# Side-chain changes in a minibinder for the Rho-GAP domain of Rho GTPase-activating protein 5

The target was the Rho-GAP domain of human Rho GTPase-activating protein 5.

Target sequence: MPLQDLVTAEKPIPLFVEKCVEFIEDTGLCTEGLYRVSGNKTDQDNIQKQFDQDHNINLVSMEVTVNAVAGALKAFFADLPDPLIPYSLHPELLEAAKIPDKTERLHALKEIVKKFHPVNYDVFRYVITHLNRVSQQHKINLMTADNLSICFWPTLMRPDFENREFLSTTKIHQSVVETFIQQCQFFF

Starting binder sequence: MSLEEKILDGFEKKLKKENPELLDIFKKLRKNGKKFFSDLSDTIVDLKIKLAKGVSEKVLAEYKSYLGLLEAFQNYGKEELEKEQ

The two are predicted to dock like this:
Amino acid sequence: MPLQDLVTAEKPIPLFVEKCVEFIEDTGLCTEGLYRVSGNKTDQDNIQKQFDQDHNINLVSMEVTVNAVAGALKAFFADLPDPLIPYSLHPELLEAAKIPDKTERLHALKEIVKKFHPVNYDVFRYVITHLNRVSQQHKINLMTADNLSICFWPTLMRPDFENREFLSTTKIHQSVVETFIQQCQFFF
Amino acid sequence: MSLEEKILDGFEKKLKKENPELLDIFKKLRKNGKKFFSDLSDTIVDLKIKLAKGVSEKVLAEYKSYLGLLEAFQNYGKEELEKEQ
């Protein structure tokens, strides 16, 4: 289901995304390896099934692990028809990431973020703000903005691993996402 | 020869000259083919997590060297792509 079919102007974040993020922020920010350590796949799929049956589920009462909820959230984005960061903007983002001057690079990235469709922008802001909060607990969960970008960039950008992109551009993709996480307040 | 193979060959030559002790490790990683490339980032994060938690003195230098190798390869690949543009 396209992202725009899951939101309204009054509720700009898909309810499933909100439920997962709220659970993780309330109970799981100090979980070691959050977003790197895989949860049980059957539990991930069951979280989605239970949500589809009852949008008012209480994830705490389901006794699921934080890693299963994190996996369910990643799967939500992976299953979108298009990635959250629109494919059409990837070339511009990657070129902006190569700019040596930090101030110039940040401004170039911000101009590209302004080109996001409003639905994608609101969800992107929500997710990046969440990842920034996760990174603030890195002394306990061990997930710096660097580590999160490494683990999360494929979820947001959906790479093509069939060509030389993964050899030489993986670091560039990571740096785009890392910059958004680290400099969240600048972008949003 | 593909740009991928050129990058791998170039980095091996660089290791042979500059860090021959890491060459056998890199050659083993290279033999994994596409799995090496898809798993590289996950391996980097796992090593960073292990080092941050603390490791025994016996493996500390090994993990630091392995992390350094993987990050050097990523940077080498980035630099080689920039030359092609």

All structures and outcomes described here were computed from models of the binding interface, and none was measured.

## Round 1: F37N, K48R and L60K

Together, F37N, K48R and L60K gave a poorer predicted binder than the starting design, which remained the template. In binder helix 3, Phe37 had rested against target Phe166 and Leu167. Asn37 gave up Leu167, touched Phe161 and hydrogen-bonded to Thr170. Arg48 retained the salt bridge to target Asp146, and position 60 made no lasting contact. A small amide may have suited the hydrophobic patch poorly, although its effect was not isolated.

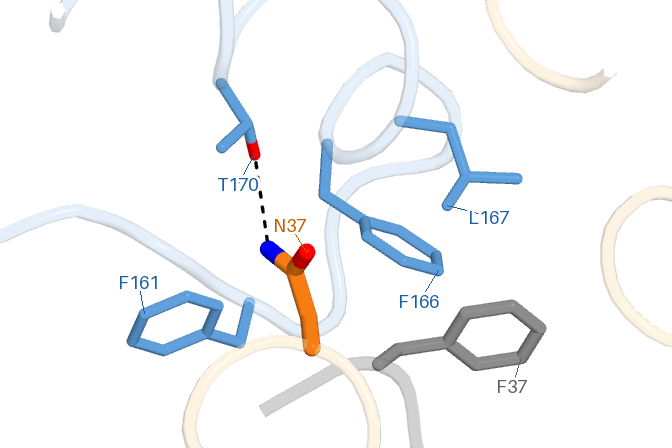
F37N, with the old side chain in gray, the new one in orange, and target Phe161, Phe166, Leu167 and Thr170 in blue. Dashes in these pictures mark polar contacts in a single prediction; a bond that most other predictions lack is treated as absent in the text.

## Round 2: D42E, K48R and K78I

The changes D42E, K48R and K78I left predicted binding about the same and were not kept. Glu42 only grazed target Arg36, against which Asp42 had lain, while Arg48 added a hydrogen bond to target Asn147. The binder shifted, and position 78 in helix 4 exchanged target Ile172 for Ser168 and Lys171. Gains and losses may have cancelled.

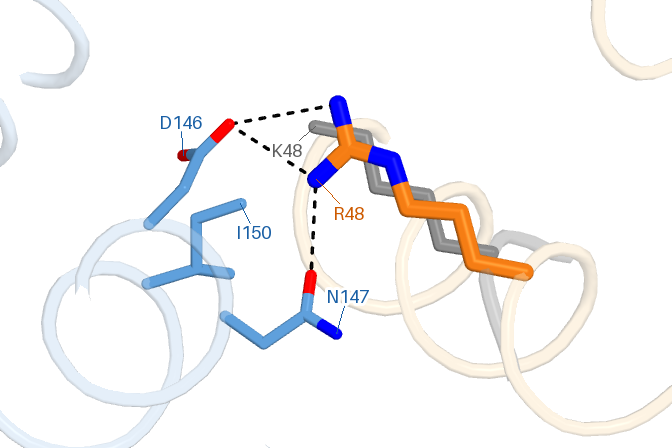
K48R beside target Asp146, Asn147 and Ile150.

## Round 3: G33K, L67E and L70F

With G33K, L67E and L70F, the design was predicted to bind better and became the template. Neither of the replaced helix 4 leucines had steadily engaged the target. Now Glu67 formed a salt bridge with target Lys171, and the larger Phe70 reached Thr170, Lys171 and Gln174. The binder settled differently, its Gln74 hydrogen-bonding to the backbone of target Thr170. Since Lys33, in a loop, found no regular partner, the new helix 4 contacts offered the likeliest explanation.

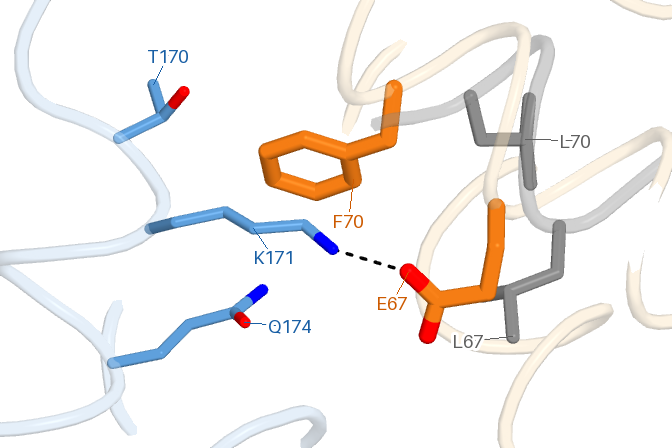
L70F and L67E near target Thr170, Lys171 and Gln174, with the old binder overlaid on the new pose.

## Round 4: K78S and E84Y

A variant carrying K78S and E84Y, both in helix 4, was roughly level by the score, so the template stood. The short Ser78 kept only a faint contact with target Ser168. Tyr84 lay against target Arg164 as Glu84 had, but could not form the salt bridge. Either that charge pair mattered little, or new contacts, including those of binder Leu8 and Phe36 with target Phe161, compensated.

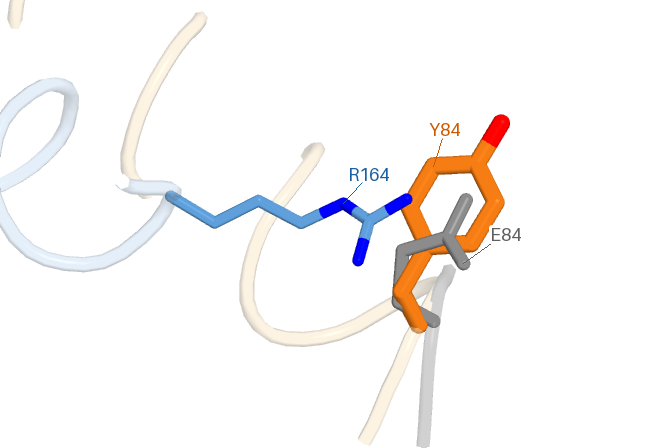
E84Y next to target Arg164.

## Round 5: D46Q and L81Q

Introducing D46Q and L81Q made no appreciable difference to predicted binding, and neither was retained. In helix 3, Gln46 replaced a salt bridge to target Arg36 with a hydrogen bond. In helix 4, Gln81 lost the leucine's contact with target Arg164, stayed beside Glu165 and hydrogen-bonded to Ser168. Binder Asp42 also lost its salt bridge to Arg36, suggesting that this arginine could accept neutral polar contacts.

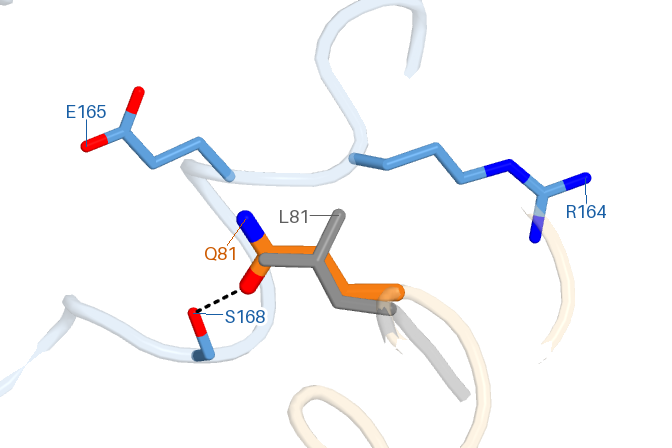
L81Q among target Arg164, Glu165 and Ser168.

## Round 6: E4V and V45Q

The pairing of E4V and V45Q was expected to be a far weaker binder and was discarded. In the template, Glu4 of helix 1 touched target Phe161, while Val45 of helix 3 nestled among target Arg36, Met143, Asn147, Ile150 and Cys151. The variant could not be placed reliably on the target, so its contacts were unknown. A longer, polar glutamine plausibly did not fit the valine's enclosed, partly hydrophobic site.

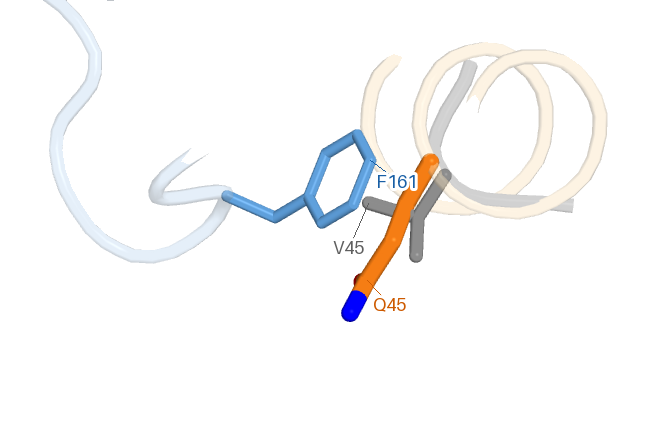
V45Q, with target Phe161 drawn and the old binder superimposed on the new pose.

## Round 7: D42N and F70S

Slightly superior by the score, the design with D42N and F70S became the template. Asn42 preserved the aspartate's packing and backbone hydrogen bond with target Arg36, without the salt bridge. Ser70 merely brushed target Lys171, surrendering most of the phenylalanine's contacts. These losses did not explain the small gain, but they suggested that neither the charge at 42 nor the ring at 70 was essential.

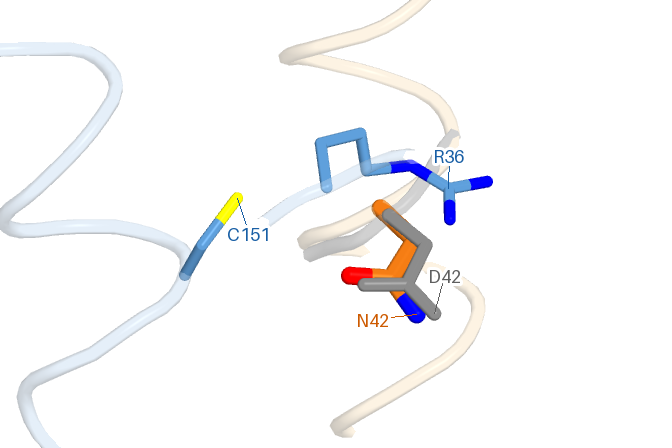
D42N alongside target Arg36 and Cys151.

## Round 8: L8F and K48R

Adding L8F and K48R produced a design predicted to bind worse, and the template was kept. In helix 1, Phe8 reached target Phe161, where Leu8 had made no consistent contact. Arg48 again held target Asp146 and hydrogen-bonded to Asn147. The added contacts left the decline unexplained. Arg48 had now appeared in three variants without an improvement, though always alongside other changes.

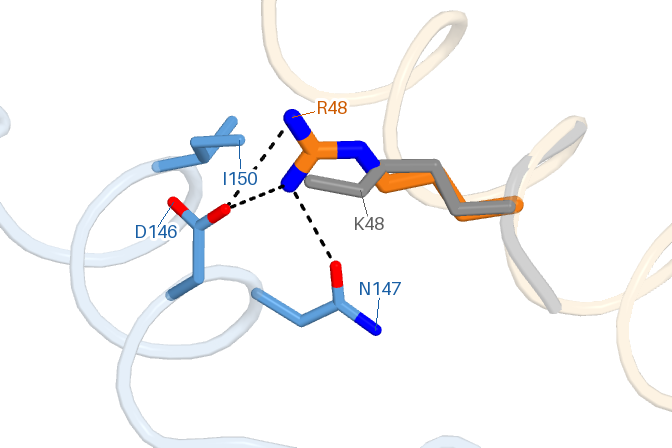
K48R with target Asp146, Asn147 and Ile150 around it.

## Round 9: L3T and F37M

After L3T and F37M, the design was expected to bind about as well as the template, which it did not replace. Thr3 in helix 1 kept the leucine's contact with target Glu162, added a hydrogen bond to it and touched Phe161. Met37 held target Phe161 but lost Leu167. Being large and nonpolar, methionine may have covered enough of the patch to stand in for phenylalanine.

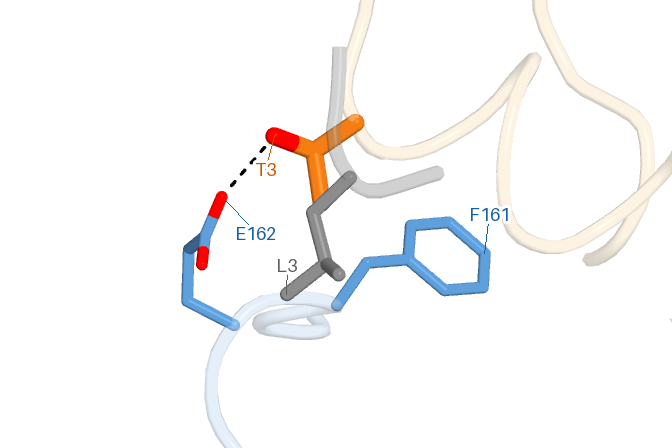
L3T near target Phe161 and Glu162, with the old binder aligned to the new pose.

## Round 10: L3D and F37M

Combining L3D with F37M also gave a comparable predicted binder, leaving the template in place. Asp3 turned the leucine's contact with target Glu162 into a close approach of negative charges. Met37 touched target Phe161 and Thr170, again without Leu167. The likely repulsion carried no evident net cost, perhaps because water screened it.

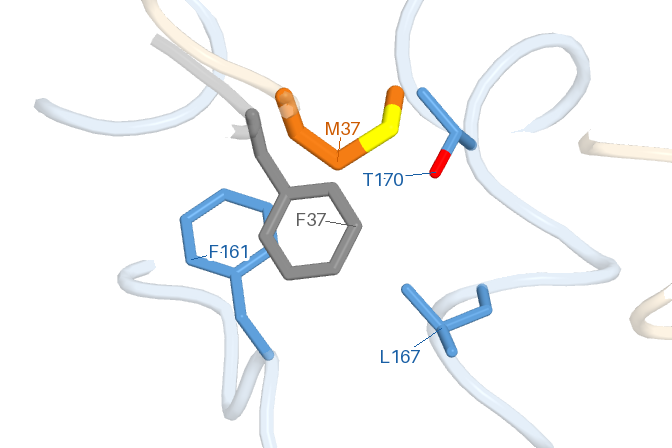
F37M beside target Phe161, Leu167 and Thr170.

## Round 11: S2K and E4V

The helix 1 changes S2K and E4V yielded a slightly better predicted binder, and both entered the template. Position 2 had no stable target contact as either serine or lysine. Val4 sat against target Phe161, which Glu4 had only skimmed. A nonpolar neighbor probably suited the ring better, although Lys2 may have contributed. The tolerance of Val4 here also pointed to V45Q as the main problem in round 6.

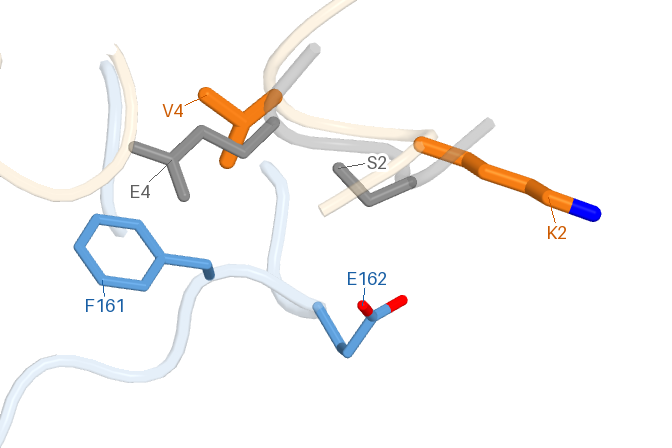
E4V and S2K, shown with target Phe161 and Glu162.

## Round 12: K33G and F37L

By the score, the variant with K33G and F37L was about equal to the template and was set aside. Loop position 33 lacked a regular target partner before and after. Leu37 met target Phe161 and Leu167 just as Phe37 had. Together with the methionine variants, this suggested that hydrophobic bulk mattered more than aromaticity at position 37.

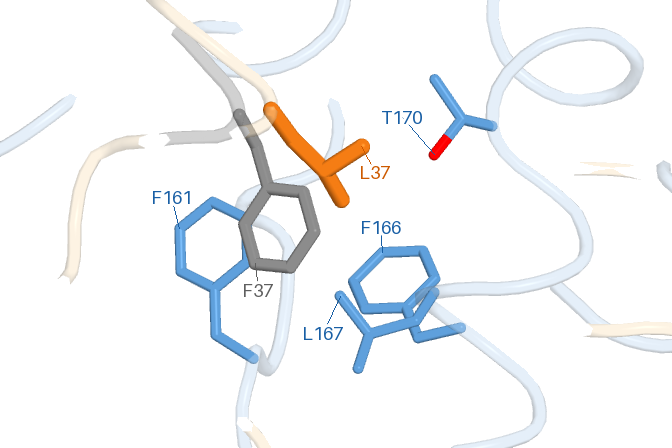
F37L among target Phe161, Phe166, Leu167 and Thr170.

## Round 13: L3A, K78Q and E80W

Predicted binding hardly moved with L3A, K78Q and E80W, and none was carried forward. The small Ala3 nearly lost touch with target Glu162, and position 78 remained marginal to target Ser168. In helix 4, Trp80 lay against target Arg164 in place of the glutamate's salt bridge. Aromatic rings can pair favorably with arginine, so one interaction may have substituted for the other.

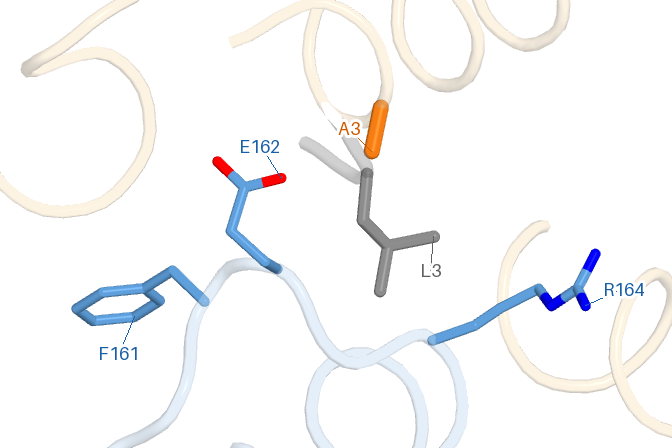
L3A near target Phe161, Glu162 and Arg164.

## Round 14: V45I, I49T and G77N

The set V45I, I49T and G77N was far inferior by the score and was dropped. Ile45 kept the valine's target neighbors, and the more polar Thr49 still met target Leu142. In helix 4, Asn77 reached target Arg164, Leu167 and Ser168, where glycine had made only glancing contact with Ser168. Binder Asn42, however, lost its hold on target Arg36. Crowding at 45 or 77, or poorer hydrophobic cover at 49, could each have been responsible.

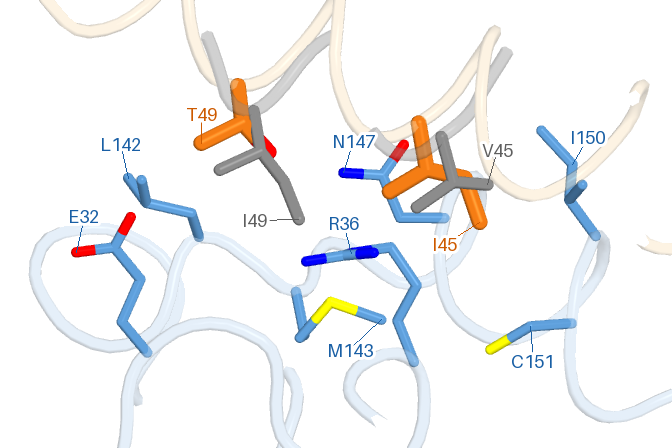
V45I and I49T facing target residues including Arg36, Leu142, Asn147, Ile150 and Cys151.

## The final design

The best design was the template from round 11, which differed from the start by S2K, E4V, G33K, D42N, L67E and L70S. It was predicted to bind far better than the starting design, with moderate confidence in the modelled interface.

Final binder sequence: MKLVEKILDGFEKKLKKENPELLDIFKKLRKNKKKFFSDLSNTIVDLKIKLAKGVSEKVLAEYKSYEGLSEAFQNYGKEELEKEQ

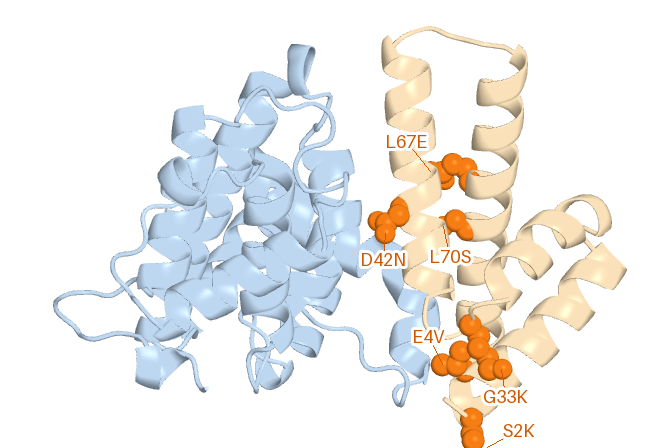
The final complex, with the target in pale blue, the binder in pale orange and side chains that differ from the start as orange spheres.

## What the target asked of a binder

In binder helix 3, the predictions favored a compact valine at 45, against target Arg36, Asn147, Ile150 and Cys151, and isoleucine at 49, against Leu142. Position 37 accepted phenylalanine, leucine or methionine beside target Phe161. Polar residues at 42 and 46, whether acids or amides, served target Arg36, while binder Lys48 and Lys53 paired with target Asp146 and Glu32.

In helix 4, the favored designs set Glu67 against target Lys171 and Gln74 against the backbone of target Thr170. Positions 80 and 84 met target Arg164 with either acidic or aromatic side chains. Binder Val4, Ile7 and Phe73 supplied further nonpolar cover for target Phe161 and Leu167, whereas binder positions 3, 33, 70 and 78 appeared permissive.

Because changes always came in groups, the cautions remained inferences. The predictions argued most strongly against variants with a larger residue at 45, one of which also carried Thr49 and Asn77, and less strongly against those with a small polar residue at 37 or arginine at 48. Extra contacts alone did not ensure a better predicted binder.